# Substitutions in a minibinder against a DJ-1/PfpI family protein

The target was a DJ-1/PfpI family protein from Bradyrhizobium.

Target sequence: MKIGIPVYDGVDMLDVAGPFEMFDWAGFDVEIVAAKPGMKRFRNRGFPFEVAKSFAECAQYDAVWIPGGDRAALTEIINDPHRTYFHFLTKQAPGAKYMCSVCEGAMLFASSGLLDGYFATTHWPSWSASRRSFRR

Starting binder, the first reference: MLTEEEKEAKRLIKEAAEEAKKEGAAVEVSENGNTVLAAYPDDRYVLIIATSDAKEALALARLAYFFSQLGKPLIIIAN

Predicted structure:
């Protein structure tokens, strides 16, 4: 199974490292990808890391894992007029076996429109989850 | 017939759902017992899907269990 973790500047470290290690131990191929290649920094003034592979260069993944991150980072992605992150998600989803999110990554997953049918039955208020989870 | 890995994945999914209930979450289980959606009182969610592939199901169940211990909800949609 091939796993894509679409990261961004201000992404949560554990939300990336957790699935990376667990999927790697399961014997799956894990890739870190971003809209723009280059240097990123983990949330909360975390250490820098480099991303070599862009969304434009990646293949079809079997699973996509959407990590959470800083509120400012999430807001920038949601308000991106080019919607680059969301085009990646919607392009991957038809061929992906699993679409996954953790923590604030649910806001990005929902904003893509890929959860619309599911959230109509679950009453998930994205503003409430992001405010409460982020402050804790 | 379920493999040992499928049994373990279902066990971990059940444990994650029970932990969510103890924290006051509303929990829904799919008709086939392979999907659990939990809604915490503070709008956190855990969605856990067991699939036909035992290695994939076990990896996803372990991640769901791990992040549930940290109060970090997952959403997993299987196609």
């Amino acid at each position: 199974m091939k796993i894509g973790i679409p990261v961004y500047d201000g992404v949560d470290m554990l939300d990336v490292a957790g699935p990376f290690e667990m999927f790697d131990w399961a014997g799956f191929d894990v890739e870190i990808v971003a809209a723009k290649p280059g240097m990123k920094r983990f949330r909360n003034r975390g250490f820098p890391f480099e991303v070599a592979k862009s969304f434009a260069e990646c293949a079809q993944y079997d699973a996509v894992w959407i990590p959470g991150g800083d509120r400012a980072a999430l807001t920038e992605i949601i308000n991106d007029p080019h919607r680059t992150y969301f085009h990646f998600l919607t392009k991957q989803a038809p061929g992906a076996k699993y679409m996954c999110s953790v923590c604030e990554g649910a806001m990005l997953f929902a904003s893509s429109g890929l959860l619309d049918g599911y959230f109509a039955t679950t009453h998930w208020p994205s503003w409430s989850a992001s405010r409460r989870s982020f402050r804790r | 017939m379920l493999t040992e890995e499928e049994k373990e994945a279902k066990r971990l999914i059940k444990e994650a759902a029970e932990e969510a209930k103890k924290e006051g979450a509303a929990v829904e289980v799919s008709e086939n017992g392979n999907t659990v959606l939990a809604a915490y009182p503070d709008d956190r969610y855990v969605l856990i899907i067991a699939t036909s592939d035992a290695k994939e199901a076990l990896a996803l169940a372990r991640l769901a269990y791990f992040f549930s211990q940290l109060g970090k909800p997952l959403i997993i949609i299987a196609n």

All structures and effects on binding were computed rather than measured, with each outcome reflecting how a predicted interface was judged.

## T51V/E56Q/F67I

Binder loop residue Thr51 and helix 2 residue Glu56 both hydrogen-bonded to target Tyr98, and Glu56 formed a salt bridge with target Lys97. Further along that helix, Phe67 lay against target Leu14, Asp15, Pro19, Trp65 and Val102.

Much weaker binding was computed for T51V/E56Q/F67I. No reliable complex emerged. Lost polar bonds or the missing aromatic ring could have been responsible.

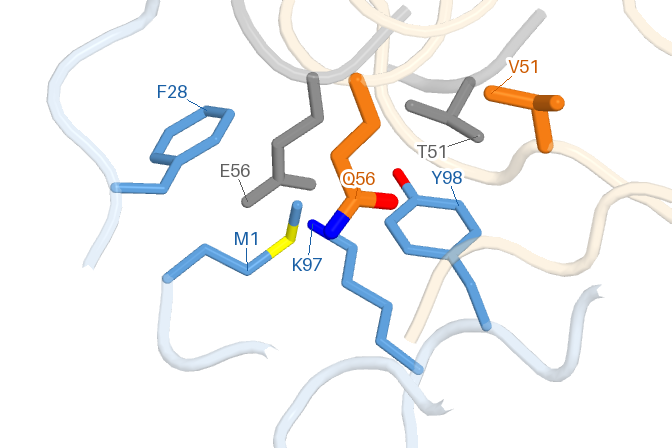
E56Q and T51V laid onto the earlier pose, with old side chains gray, new ones orange, and target Met1, Phe28, Lys97 and Tyr98 blue. The close-ups each come from a single predicted structure, whose polar contacts are dashed; the text counts only contacts that most of the models share.

## D42E/A59G/N79R

Binder loop residue Asp42 had no lasting contact, Ala59 in helix 2 met target Phe23, and terminal Asn79 hydrogen-bonded to the target backbone at Ala93, Ala96 and Lys97.

The variant was predicted to be a far worse binder than the reference and could not be placed with confidence. Glycine may have loosened the helix, and arginine may have been too long to reproduce asparagine's bonds.

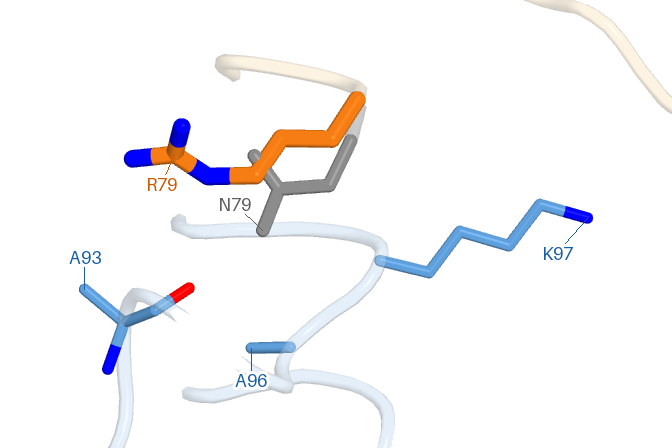
N79R beside target Ala93, Ala96 and Lys97.

## L37R/I48H/L58M

Binder Leu37 in strand 2, Ile48 in strand 3 and Leu58 in helix 2 all lacked consistent target contacts.

In the modelled complex, L37R/I48H/L58M was a strongly affinity-enhancing change, and it became the reference. The pose shifted, with Arg37 against target Thr122 and Trp124, and His48 also against Trp124. Met58 found no partner. Binder Thr51 left target Tyr98, which gained a backbone hydrogen bond from binder Ala50 and packing from Ile76. Arginine and histidine have flat groups that suit a tryptophan ring, a plausible source of the gain, although no substitution was tested alone.

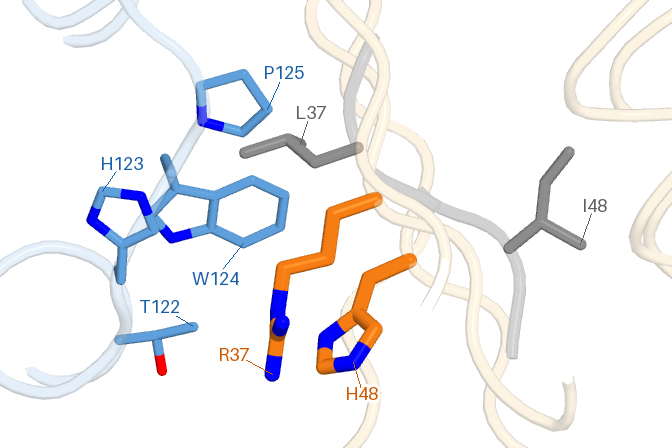
L37R and I48H near target Thr122, His123, Trp124 and Pro125, with the old binder laid onto the new pose.

## A38I/A39K/P73L

In binder strand 2, Ala38 grazed target Trp124, and Ala39 grazed target Pro125 and Trp127. Binder loop residue Pro73 shared a backbone hydrogen bond with target Cys103.

As a variant of the reference, A38I/A39K/P73L was a much weaker predicted binder. Leu73 kept the bond, but Ile38 and Lys39 lost their light contacts, and binder Phe66 left target Leu14. Added bulk or the loss of proline's rigidity may have disturbed the fit.

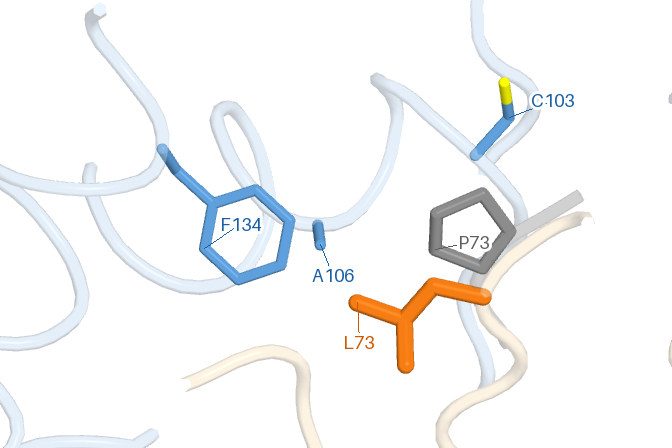
P73L with target Cys103, Ala106 and Phe134.

## A39K/D42E/L74I

Binder Ala39 lightly touched target Pro125 and Trp127, Asp42 had no regular partner, and Leu74 in strand 4 rested on target Trp65 and Val102.

Tighter binding was computed for A39K/D42E/L74I, which became the reference. Lys39 brushed target Trp124, Pro125 and Trp127, Glu42 stayed unengaged, and Ile74 retained target Val102. Elsewhere, binder Ala26, Glu28 and Met58 gained contacts with target Ser126, Pro125 and Ala26, respectively. Isoleucine's preference for strands may have helped, but its effect was not isolated. A39K and D42E had each appeared in a losing variant, so neither was prohibitive in itself.

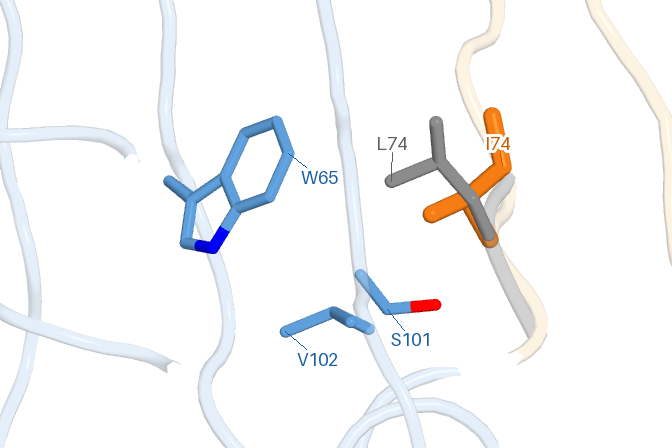
L74I with target Trp65, Ser101 and Val102.

## E28R/K55E/I74A

Binder Glu28 in strand 1 contacted target Pro125, Lys55 in helix 2 lay on target Ala26 and Phe28, and binder Ile74 met target Val102.

This variant was expected to bind far worse than the reference. In a shifted pose, Arg28 disengaged, Glu55 and Ala74 made only glancing contacts, and binder Arg37 left target Trp124. Alanine was perhaps too small to support the strand against the target.

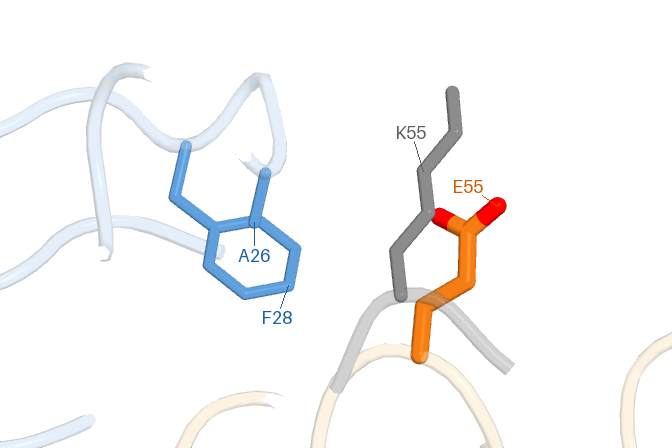
K55E beside target Ala26 and Phe28.

## V27A/L47M/L63M

Binder Val27 in strand 1 skimmed target Pro125 and Ser130, and Leu47 in strand 3 skimmed target Trp124. Leu63 in binder helix 2 sat among target Pro19, Met22, Phe23 and Trp65.

The change was modelled as strongly affinity-reducing. Met63 kept the same partners, but Ala27 and Met47 lost theirs, and binder Lys55 and Met58 left target Ala26. Flexible methionine may have filled the hydrophobic pocket less snugly, though its contacts did not show this.

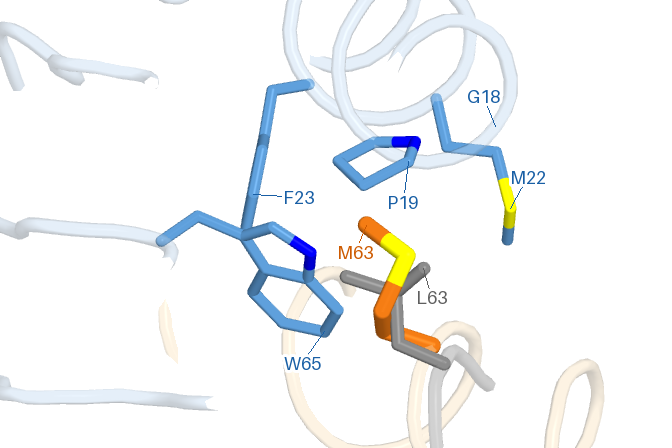
L63M among target Pro19, Met22, Phe23 and Trp65.

## E28Y/P41L/L47F

Binder Glu28 and loop residue Pro41 rested on target Pro125 and Trp127, respectively, while binder Leu47 just reached target Trp124.

E28Y/P41L/L47F was a much weaker binder than the reference in the prediction. None of the new side chains held a contact, and the binder moved, separating its Ala26 from target Pro125 and Ser126. Larger residues may have fitted poorly beside this target loop.

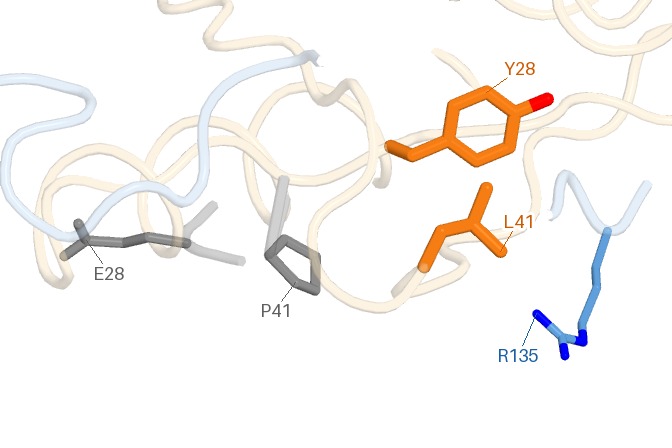
E28Y and P41L with target Arg135, the old binder laid onto the new pose.

## V27N/H48Y/E56N

Binder Val27 grazed target Pro125 and Ser130, and binder His48 lay on target Trp124. Binder Glu56 touched target Met1 and made polar bonds to target Lys97 and Tyr98.

Computed binding was much weaker, with no dependable pose. Asparagine, shorter than glutamate and uncharged, could not preserve the salt bridge, although the other substitutions may also have mattered.

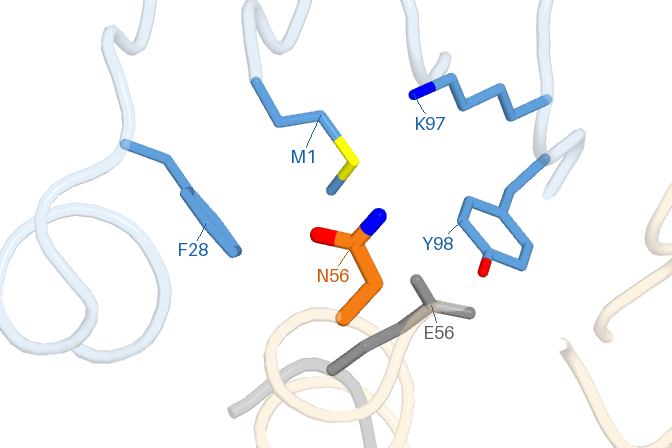
E56N with target Met1, Phe28, Lys97 and Tyr98.

## E28L/E56D/I76L

Binder Glu28 touched target Pro125, and binder Glu56 bonded to target Lys97 and Tyr98. Ile76 in binder strand 4 lay against target Tyr98 and Cys100.

The variant was a far worse predicted binder than the reference, and its placement was uncertain. Aspartate preserved the charge, so reach may matter at position 56, unless the new leucines caused the loss.

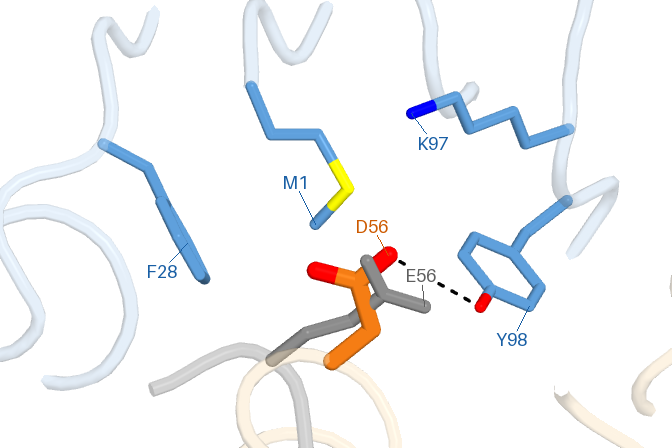
E56D with target Met1, Phe28, Lys97 and Tyr98.

## I49M/I77Y/A78D

Binder Ile49 in strand 3 brushed target Tyr98. In binder strand 4, Ala78 rested on that tyrosine, while Ile77 paired with the backbone of target Met99 and contacted target Phe109, Tyr118 and Trp124.

In the modelled complex, these substitutions sharply reduced affinity. The pose shifted and Met49 disengaged. Binder His48 gained a hydrogen bond to target Tyr118, but both it and Tyr77 lost target Trp124. Asp78 stayed on target Tyr98, possibly at the cost of partly burying a charge.

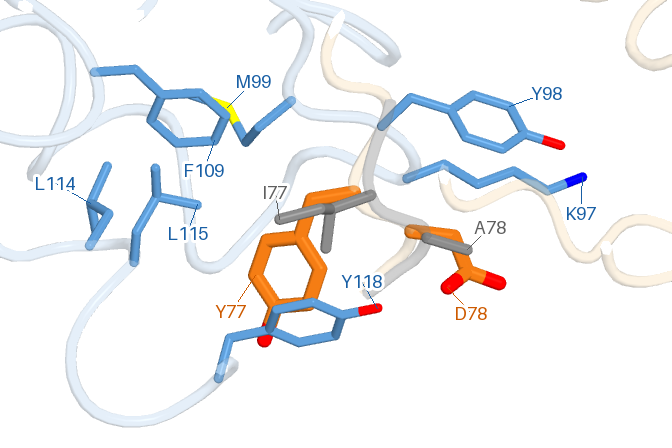
I77Y and A78D near target Tyr98, Met99, Phe109 and Tyr118.

## E56K/A59K/I77M

Binder Glu56 paired with target Lys97, binder Ala59 faced target Phe23, and binder Ile77 sat among target Phe109, Tyr118 and Trp124.

Relative to the reference, E56K/A59K/I77M was predicted to be a much weaker binder. No trustworthy pose was found. Lys56 may have repelled target Lys97, and Lys59 may have crowded a nonpolar site.

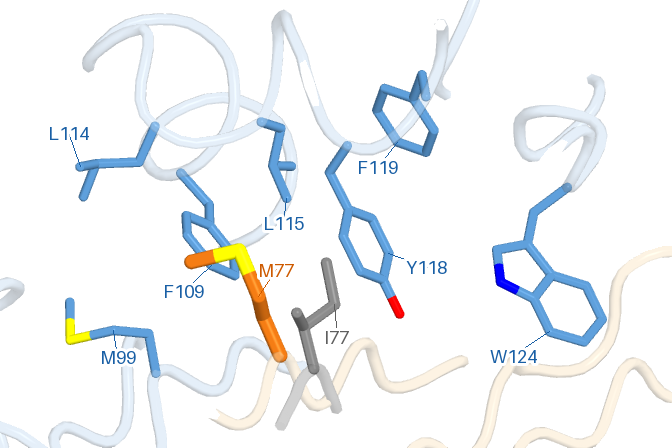
I77M near target Met99, Phe109, Tyr118 and Trp124.

## L47K/L63M/F67Y

Binder Leu47 grazed target Trp124. Binder Leu63 and Phe67 covered a largely hydrophobic target patch including Leu14, Pro19, Phe23 and Trp65.

Far weaker binding was computed for L47K/L63M/F67Y. Lys47 had no stable partner, Met63 kept its neighbours, and Tyr67 hydrogen-bonded to the backbone of target Leu14. The pose changed, taking binder Ala26 and Glu28 off target Pro125. The new bond apparently could not offset the lost packing.

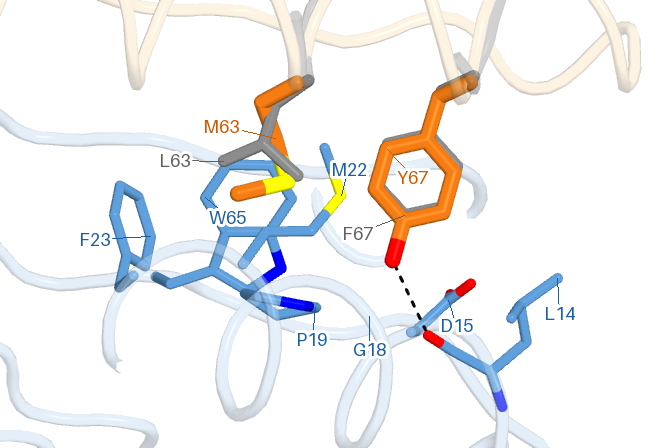
F67Y and L63M with target Leu14, Pro19, Met22, Phe23 and Trp65.

## A26M/K55T/F66H

Binder Ala26 in strand 1 nestled against target Pro125, Ser126 and Trp127. In binder helix 2, Lys55 met target Ala26 and Phe28, and Phe66 met target Leu14.

The variant was modelled as a far worse binder than the reference. Thr55 kept its partners, but Met26 lost the target loop, His66 only skimmed target Met22, and binder His48 left target Trp124. Methionine may have been too large, and histidine too polar.

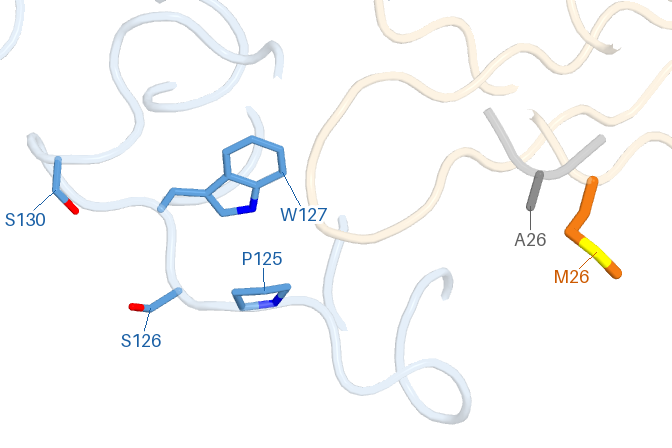
A26M beside target Pro125, Ser126, Trp127 and Ser130.

## E28V/A38L/F66L

Binder Glu28 and Phe66 contacted target Pro125 and Leu14, respectively, while binder Ala38 brushed target Trp124 and Pro125.

The predicted effect was a large reduction in affinity. In an altered pose, Val28 and Leu38 were disengaged, Leu66 just reached target Gly18, and binder Arg37 lost target Trp124. As with A38I, bulk at position 38 may have hindered the approach to the target loop.

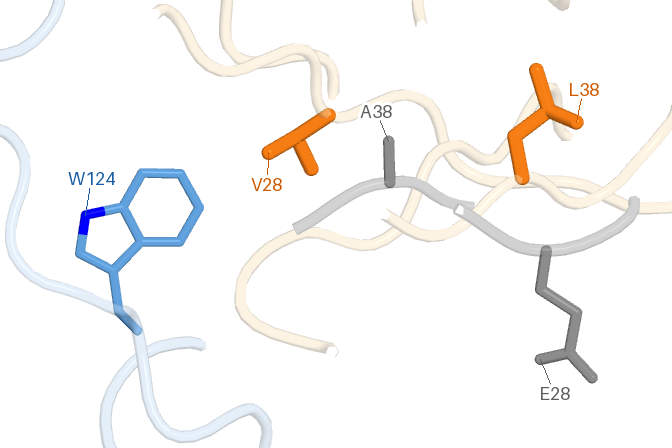
E28V and A38L with target Trp124, the old binder laid onto the new pose.

## P41L/R44V/I74T

Binder Pro41 and Ile74 met target Trp127 and Val102, respectively. Arg44 in binder strand 3 lay along target Leu115 and Phe119.

P41L/R44V/I74T was expected to be a much weaker binder than the reference. Leu41 lost its contact, Val44 kept only target Phe119, and Thr74 stayed on target Val102. The binder shifted, returning its Thr51 to target Tyr98 while its Ala26 and Glu28 left target Pro125. Losing hold of that loop probably contributed.

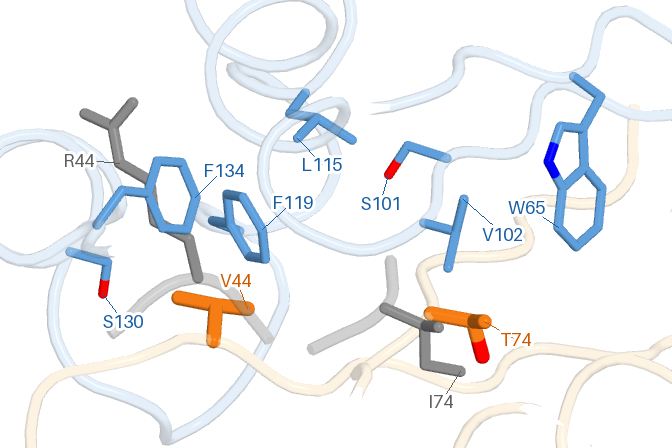
R44V and I74T near target Trp65, Val102, Leu115 and Phe119.

## M58Q/L60I/L63F

In binder helix 2, Met58 touched target Ala26, Leu60 touched target Phe23 and Tyr98, and Leu63 occupied the pocket of target Pro19, Met22, Phe23 and Trp65.

Much weaker binding was computed, and no convincing complex resulted. Phenylalanine may have overfilled the pocket, or β-branched isoleucine may have suited the helix poorly.

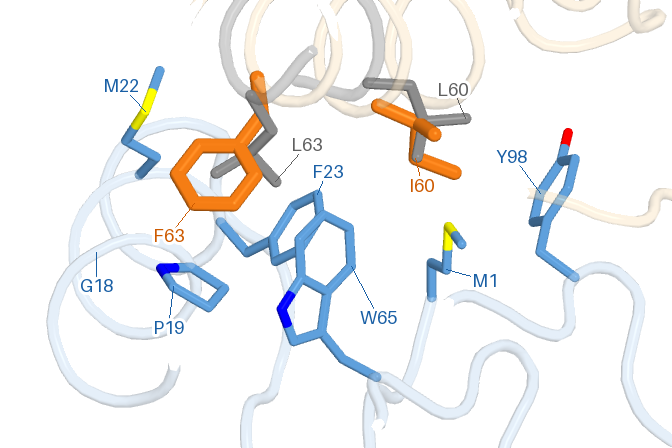
L63F and L60I with target Pro19, Met22, Phe23, Trp65 and Tyr98.

## The final design and what the predictions favored

The best design carried L37R/I48H/L58M and A39K/D42E/L74I. It was predicted to bind far better than the start, with a confidently modelled interface.

Final sequence: MLTEEEKEAKRLIKEAAEEAKKEGAAVEVSENGNTVRAKYPEDRYVLHIATSDAKEAMALARLAYFFSQLGKPIIIIAN

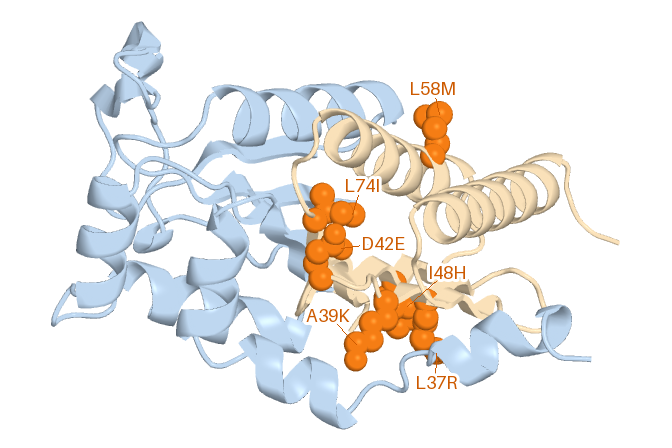
The final complex, with the target pale blue, the binder pale orange and side chains that differ from the start as orange spheres.

Because substitutions always came in groups, preferences at single positions remained inferences. The predictions favored a binder strand whose backbone paired with target Lys97, Met99, Ser101 and Cys103, with isoleucines at binder positions 74 to 77 and Asn79 bonding at its end. Alongside it, they favored a helix presenting small Ala59, aliphatic Leu60 and Leu63, and aromatic Phe66 and Phe67 to the target's hydrophobic surface. Binder Glu56 offered the charge and reach for target Lys97 and Tyr98, and every variant replacing it lacked a reliable pose.

Both predicted gains came with added contact around target Trp124, Pro125 and Ser126. There the favored binder had flat Arg37 and His48 groups against the tryptophan, small Ala26 and Ala38, and Glu28 and Pro41 alongside. The predictions argued against enlarging those alanines, adding charge at binder positions 59 or 78, replacing Leu63, or making position 74 small or polar. New hydrogen bonds elsewhere did not compensate when packing on this target loop was lost.